# A nanobody against a helix and strand of an aspartic protease

An aspartate on a helix is the most distinctive residue of this site on a clan AA aspartic protease from a Candidatus Melainabacteria bacterium. Beside the helix runs a strand of alternating hydrophobic and acidic residues. All structures and outcomes here are computed, and none has been tested by experiment.

Target sequence: MVAYSEEGSASLTEREKQNRSVRGRIDESGKVLLPIILVASDGLEIEVEALINLQFGGAMVIPEDLTSPLGWRCLGARRVQAGSEVVRMNHYIGMMSLGGELKNVVVLGGAKTHPVLGQRLMSGRKLTVDFQNGIVILE

Starting nanobody: QVQLVESGGGLVRTGGSLRLSCAASGSGVRILMTKWYRQAPGLQREWIATIYINGKVEYASSVEGRFTGSRENEETVYLYLNNLEPEDTAVYYCEVTLVRTLDDYWGQGTQVTVSS

Computed backbone of the complex, before any changes:
């Protein structure tokens, strides 16, 4: 539970920081993974591991296969810069929980296996990745 | 460790029915989706159905109306094969994607043979 404050996250108590923190992992291929909960339109909650990709400026990309069980409505396709190419990706307004905080997010379709979390979801938070000890924490 | 077991194949006459089963076992196993495929000798593997955790099922046009998928529980799905024809003879495979890790597992395949 986060107390409402004009100082924002800098005023959070240590207990509130622990309650919102998320512990992830580094897999054997070096991917940095963070557990999230995707919330379907009918309220079904699906826990999945998501890949952190700090080169992606948006919020989230999901595999198209996940859109069916989530019931998220396609709002059309948009053109997205992917490296040197422009690709067309379906977009959605999805719902997810990260560290217990439920939020609506803009979602693009087209990830390969894992949902991908981008810079927008990391903004204002501290991401710690320790490859030596296999530690991933988002606070 | 996750293990995936397919079962329910066999020999049936034209017009017969079979129930295929795809079961995952292991600690904390929860199936997000199961994709069924089949492959007849000399042909390419064909997707036939996807069964999702929410009970929704999608079918290839080649089997819609004759095959029915259902989710039994968090670890097991079924594919009911009805009104079978010799053209349905194939090895049937399931591919299971698990919740949380999104790891994919394939079964060994189960033979379905439809005699005239």
């Amino acid at each position: 539970m986060v107390a409402y404050s004009e100082e924002g996250s800098a005023s959070l108590t240590e207990r509130e920081k622990q309650n919102r923190s998320v512990r992830g992992r580094i897999d054997e291929s070096g991917k940095v993974l963070l557990p999230i909960i995707l919330v379907a339109s009918d309220g079904l909650e699906i826990e999945v591991e998501a890949l952190i990709n700090l080169q992606f400026g948006g919020a989230m990309v999901i595999p198209e296969d996940l859109t069916s069980p989530l019931g998220w409505r396609c709002l059309g396709a948009r053109r997205v810069q992917a490296g040197s190419e422009v690709v067309r990706m379906n977009h959605y307004i999805g719902m997810m929980s990260l560290g217990g905080e439920l939020k609506n997010v803009v979602v693009l379709g087209g990830a390969k296996t894992h949902p991908v979390l981008g810079q927008r979801l990391m903004s204002g938070r501290k991401l710690t990745v320790d490859f030596q000890n296999g530690i991933v924490i988002l606070e | 460790q996750v293990q995936l077991v397919e079962s329910g194949g066999g020999l049936v006459r034209t017009g017969g029915s079979l129930r295929l089963s795809c079961a995952a076992s292991g600690s904390g196993v929860r199936i997000l989706m199961t994709k069924w495929y089949r492959q007849a000798p000399g042909l390419q593997r064909e997707w036939i159905a996807t069964i999702y955790i929410n009970g929704k099922v999608e079918y290839a046009s080649s089997v819609e109306g004759r095959f029915t998928g259902s989710r039994e529980n968090e670890e097991t799905v079924y594919l009911y094969l009805n009104n079978l024809e010799p053209e349905d003879t194939a090895v049937y495979y399931c591919e299971v994607t698990l919740v949380r890790t999104l790891d994919d597992y394939w079964g060994q395949g189960t033979q379905v043979t439809v005699s005239s």

Numbering is sequential along each chain rather than by an antibody scheme. Initially, the binder's CDR1 loop spans target Ile46, Asp65 and Leu66, CDR2 covers Ser68 and Pro69, and CDR3 pairs with the strand at Glu47 and Glu49. Each candidate is made from, and compared with, the best design so far, called the baseline.

## The helix aspartate and the strand edge

With p.Met33Tyr, the binder is predicted to outperform the baseline. Both side chains rest against target Asp65, but the ring may offer a firmer surface, and binder Arg100 gains a salt bridge to target Glu47. The change is carried forward.

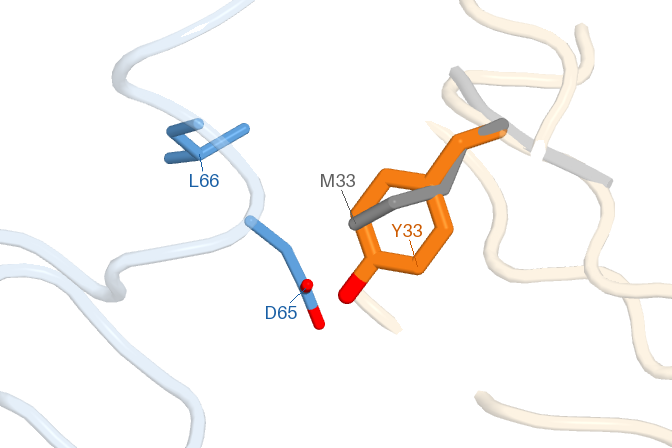
The p.Met33Tyr site, with the old side chain gray, the new one orange, and target Asp65 and Leu66 blue. The close-ups each come from a single predicted structure, whose polar contacts are dashed; the discussion ignores those that don't recur across predictions.

Adding p.Tyr33Ser/p.Leu102Ala is expected to make binding far weaker. Small side chains replace those that met target Asp65 and His114, and no reliable complex emerges. Lost packing is a plausible cause, though either change could be responsible.

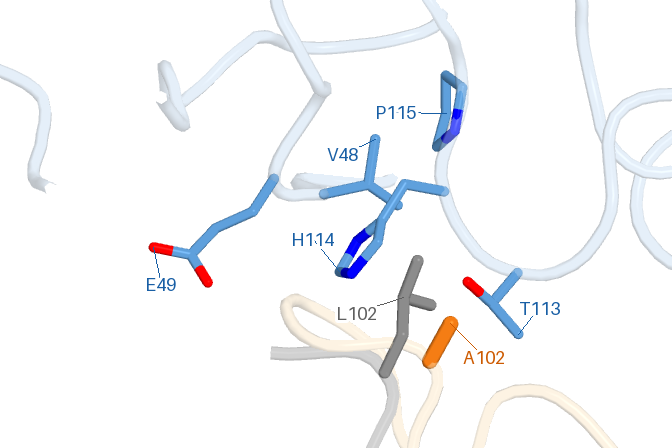
The p.Leu102Ala site, with target Val48, His114 and Pro115.

After p.Val99Phe, the binder shows a large predicted loss in affinity. The valine only grazes target Glu47, and the candidate cannot be placed with confidence, suggesting too little room for a ring beside the strand.

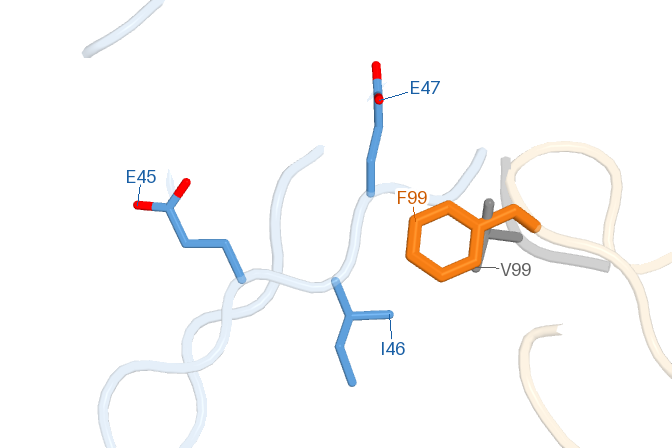
The p.Val99Phe site, with target Glu45, Ile46 and Glu47.

## CDR1 and CDR2 along the helix

In the model, p.Asn54Leu/p.Glu58Leu makes the nanobody bind far worse. The original residues hydrogen-bond to the target's Pro69 backbone and Ser68, respectively. Leucine side chains can do neither, which may explain why the binding geometry becomes uncertain.

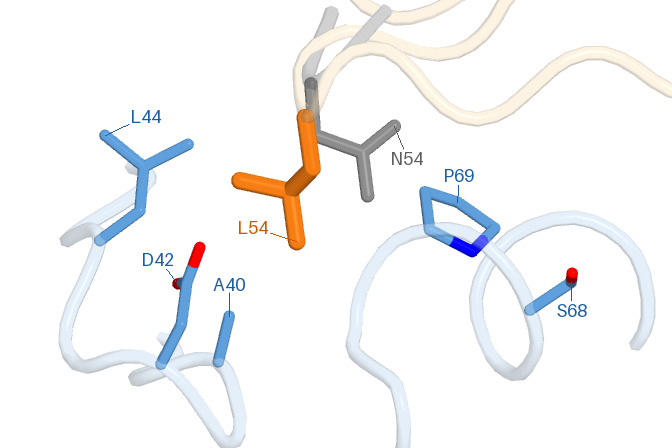
The p.Asn54Leu site, with target Leu44, Ser68 and Pro69.

With p.Tyr33Lys/p.Glu58Asn, predicted binding stays about level. Binder Lys33 forms a salt bridge to target Asp65 while Lys35 loses its own. Binder position 58 releases target Ser68, while Arg30 gains a hydrogen bond to the target's Glu45 backbone. These exchanges may cancel, and the baseline stands.

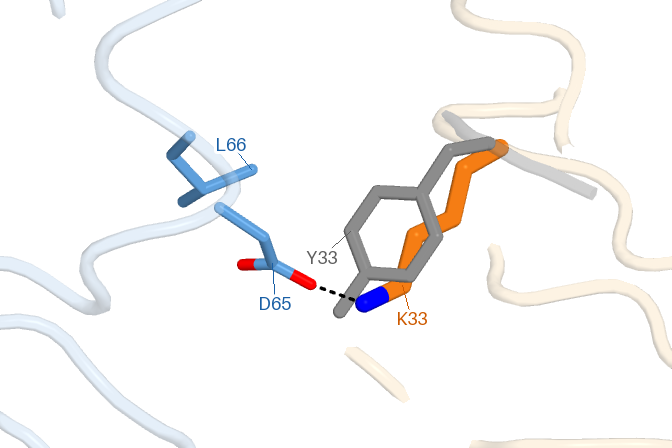
The p.Tyr33Lys site, with target Asp65 and Leu66.

The candidate carrying p.Val29Ser/p.Tyr33Leu is predicted to underperform the baseline. Binder position 29 makes no lasting contact in either form, and leucine still lies against target Asp65, so the contacts do not explain the decline.

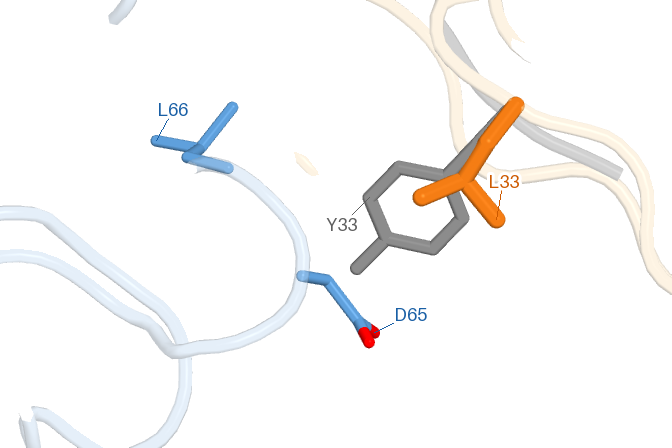
The p.Tyr33Leu site, with target Asp65 and Leu66.

Introducing p.Ile53Val is expected to weaken binding greatly. The isoleucine only brushes target Leu44 and Ile46, yet removing one carbon leaves no credible complex. Such light contacts hardly account for this, and an effect on loop shape is possible.

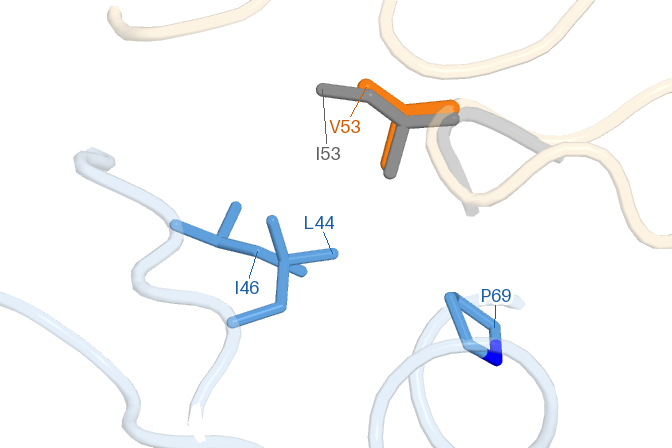
The p.Ile53Val site, with target Leu44, Ile46 and Pro69.

After p.Tyr52Lys, computed affinity falls far below the baseline. The tyrosine lies over target Ser68 and Pro69, whereas the lysine candidate has no dependable placement. Aromatic rings stack well on proline, and a flexible, charged chain is probably a poor substitute.

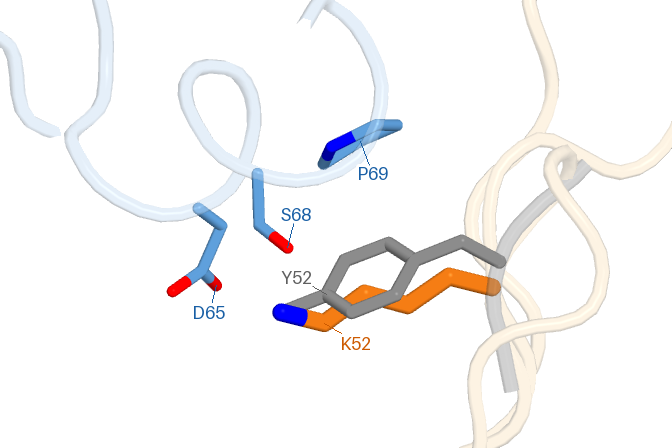
The p.Tyr52Lys site, with target Asp65, Ser68 and Pro69.

## The seam between strand and helix, and its rim

As modelled, p.Leu32Ile makes the nanobody bind much as before. Both isomers contact target Ile46 and Leu66, consistent with their similar hydrophobic bulk. Binder Arg30 picks up a hydrogen bond to the target's Glu45 backbone, but the change is not kept.

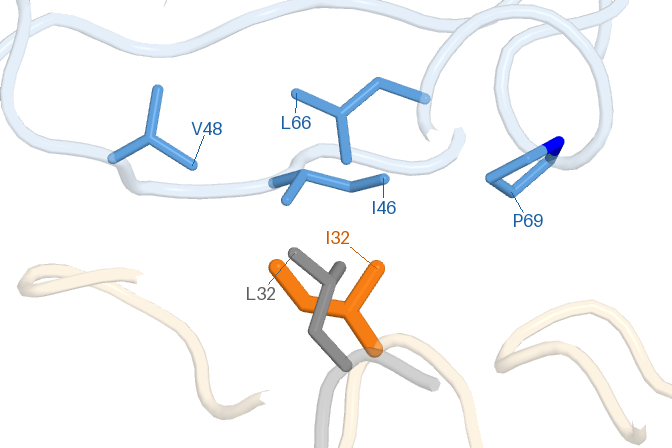
The p.Leu32Ile site, with target Ile46, Val48 and Leu66.

With p.Asn54Glu/p.Lys56Val, predicted binding drops sharply. Binder Asn54 and Lys56 had hydrogen-bonded to the target's Pro69 backbone and Ser68, and no convincing arrangement remains. Neither new side chain normally donates a hydrogen bond, and the more negative charge may not suit this acidic site.

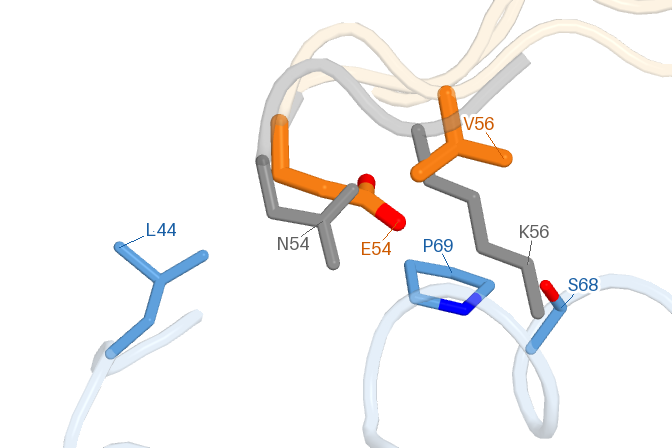
The p.Asn54Glu/p.Lys56Val sites, with target Leu44, Ser68 and Pro69.

The p.Leu32Gly candidate is predicted to underperform the baseline by a wide margin. Glycine offers no side chain to target Ile46 and Leu66 and may loosen CDR1, either of which could leave the complex so poorly defined.

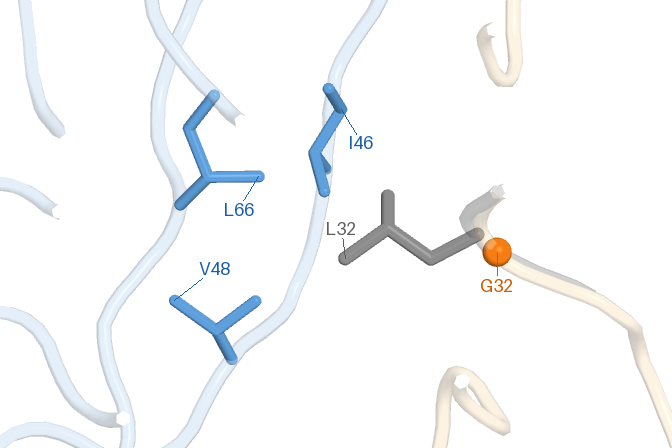
The p.Leu32Gly variant laid onto the earlier design's pose, with target Ile46, Val48 and Leu66.

Adding p.Leu32Val is expected to make binding tighter. Valine keeps the contact with target Ile46 but gives up Leu66. Elsewhere, binder Arg30 bonds to the target's Glu45 backbone and binder Leu102 leaves target His114. Because that bond also appears with isoleucine without a gain, valine's compact shape may be the advantage. This becomes the baseline.

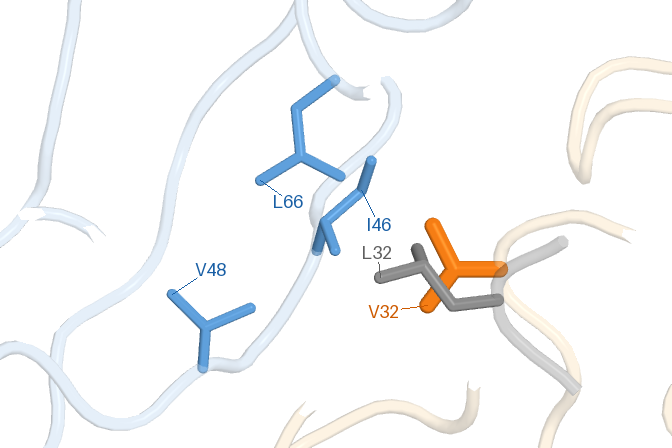
The p.Leu32Val site, with target Ile46, Val48 and Leu66.

After p.Tyr33Trp, predicted affinity is roughly on a par with the baseline. Tryptophan retains target Asp65 and reaches Leu66, while binder Ile53 settles against target Ile46. The extra packing brings no evident benefit, so tyrosine stays.

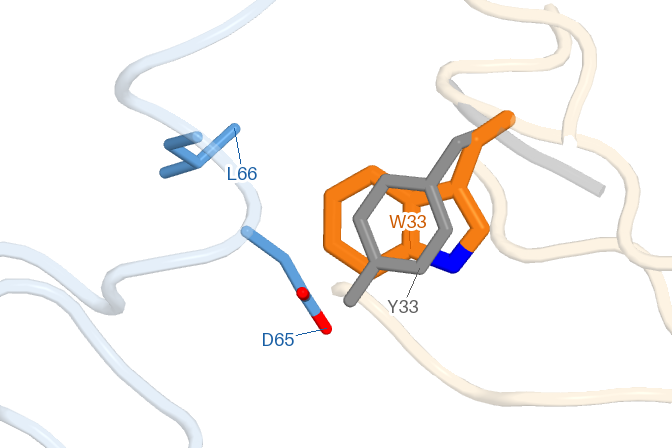
The p.Tyr33Trp site, with target Asp65 and Leu66.

## CDR3 beside the strand

In the model, p.Val99Ala/p.Asp104Ser makes the nanobody bind better. Binder position 99 goes from skimming target Ile46 and Glu47 to skimming only Glu47, and position 104 has no stable contact before or after. The contacts offer little explanation, though less crowding or less negative charge could help. Both changes are carried forward.

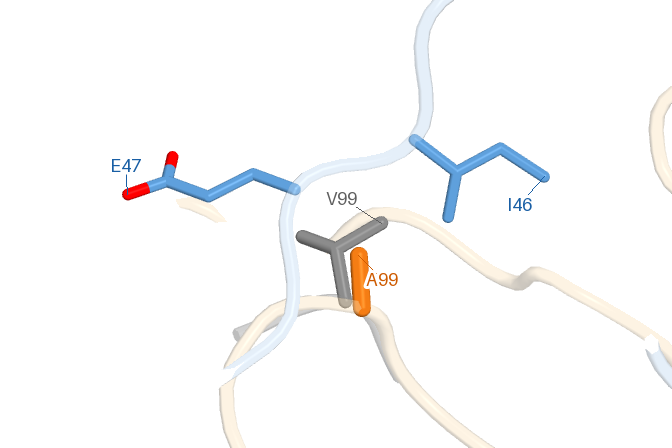
The p.Val99Ala site, with target Ile46 and Glu47.

With p.Ala99Lys/p.Thr101Asn, predicted binding goes down steeply. Binder Ala99 had lain near target Glu47, and the Thr101 backbone had bonded to target His114, but the candidate has no trustworthy placement. Lysine may crowd the strand, as proposed for phenylalanine, although its effect is not isolated.

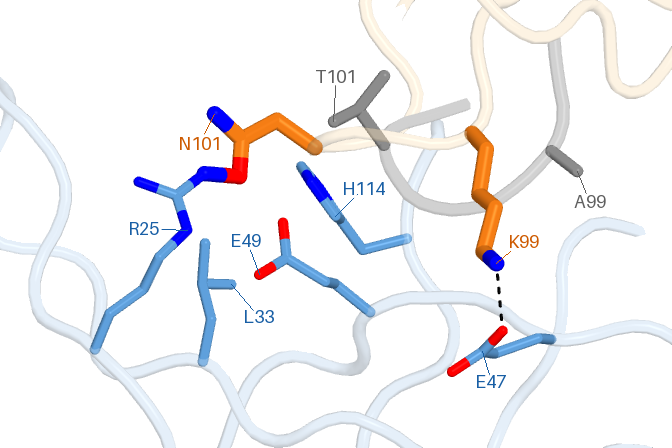
The p.Ala99Lys/p.Thr101Asn sites, with target Glu47, Glu49 and His114.

## CDR1 and CDR2 across the site

Carrying p.Tyr33Gly, the binder is predicted to perform far below the baseline. The tyrosine now covers target Asp65 and Leu66, and without it the complex is unresolved, suggesting a need for bulk against the helix.

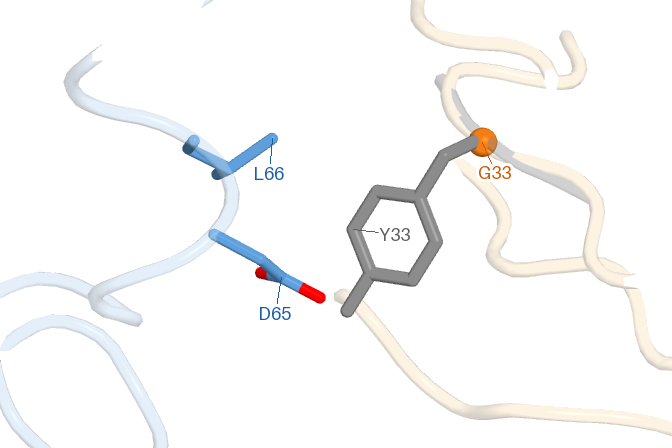
The p.Tyr33Gly site, with target Asp65 and Leu66.

Adding p.Tyr33Ala/p.Ile53Phe is expected to make binding much weaker. Phenylalanine presses on target Leu44, Ile46, Pro69 and Leu70, where isoleucine made only glancing contact, and binder Arg100 gains a salt bridge to target Glu49. However, alanine loses target Asp65 and Leu66, and binder Tyr52 leaves target Ser68. The new contacts apparently cannot compensate.

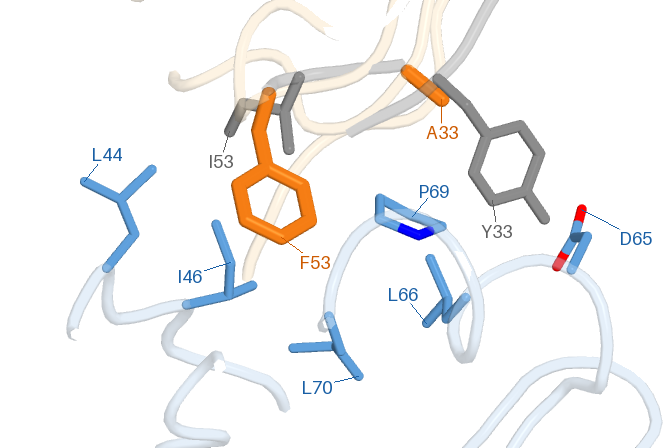
The p.Tyr33Ala/p.Ile53Phe sites, with target Leu44, Ile46, Asp65, Leu66, Pro69 and Leu70.

After p.Arg30Ser, the binder shows a large loss in computed affinity. The hydrogen bond to the target's Glu45 backbone disappears, presumably because serine is too short. Binder Arg100 also stops resting on target Glu47, hinting that Arg30 helps seat the binder along the strand.

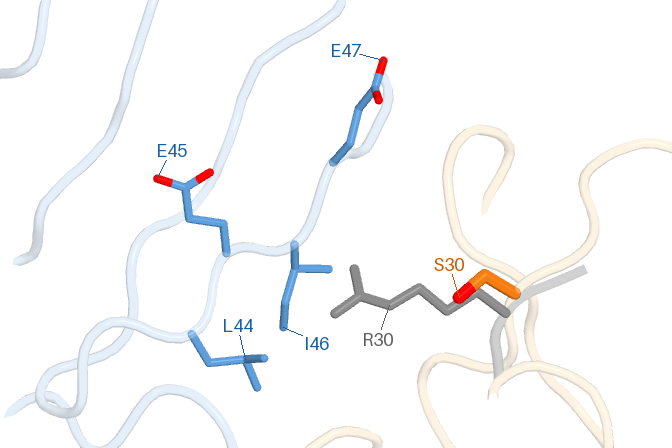
The p.Arg30Ser site, with target Leu44, Glu45, Ile46 and Glu47.

## The interface as a whole

The best design carries p.Leu32Val/p.Met33Tyr/p.Val99Ala/p.Asp104Ser. It is predicted to bind far better than the starting nanobody, although confidence in its modelled interface is moderate.

Final sequence: QVQLVESGGGLVRTGGSLRLSCAASGSGVRIVYTKWYRQAPGLQREWIATIYINGKVEYASSVEGRFTGSRENEETVYLYLNNLEPEDTAVYYCEVTLARTLDSYWGQGTQVTVSS

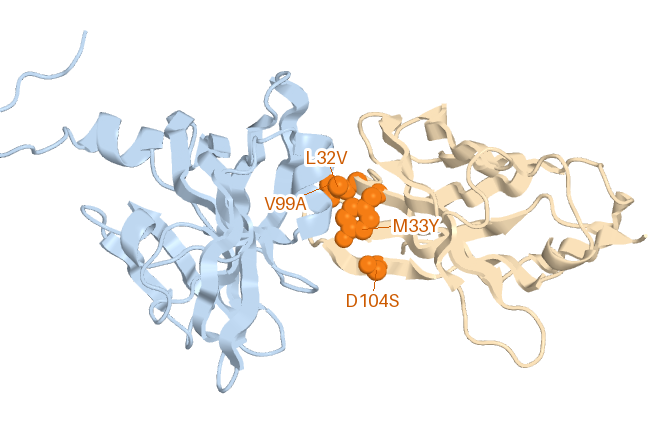
The final complex, with the target pale blue, the binder pale orange, and side chains that differ from the start as orange spheres.

At the helix, the predictions favor a large residue at binder position 33, preferably aromatic, over target Asp65 and Leu66, with binder Lys35 supplying the salt bridge. In CDR2, they favor keeping Tyr52 over target Ser68 and Pro69, along with Ile53. Polar Asn54 and Lys56 also seem worth keeping, though that evidence comes only from paired changes.

At the strand, they favor a compact hydrophobic residue at binder position 32 against target Ile46, and the long Arg30 reaching the target's Glu45 backbone. In CDR3, Arg100 pairs backbone to backbone with target Glu47 and Glu49, Thr101 bonds to target His114, and Leu102 covers target Val48, while position 99 appears best kept small. The changes to avoid are bulk at binder position 99, lysine at 52, shortening at 30 or 53, and removal of the side chain at 32 or 33.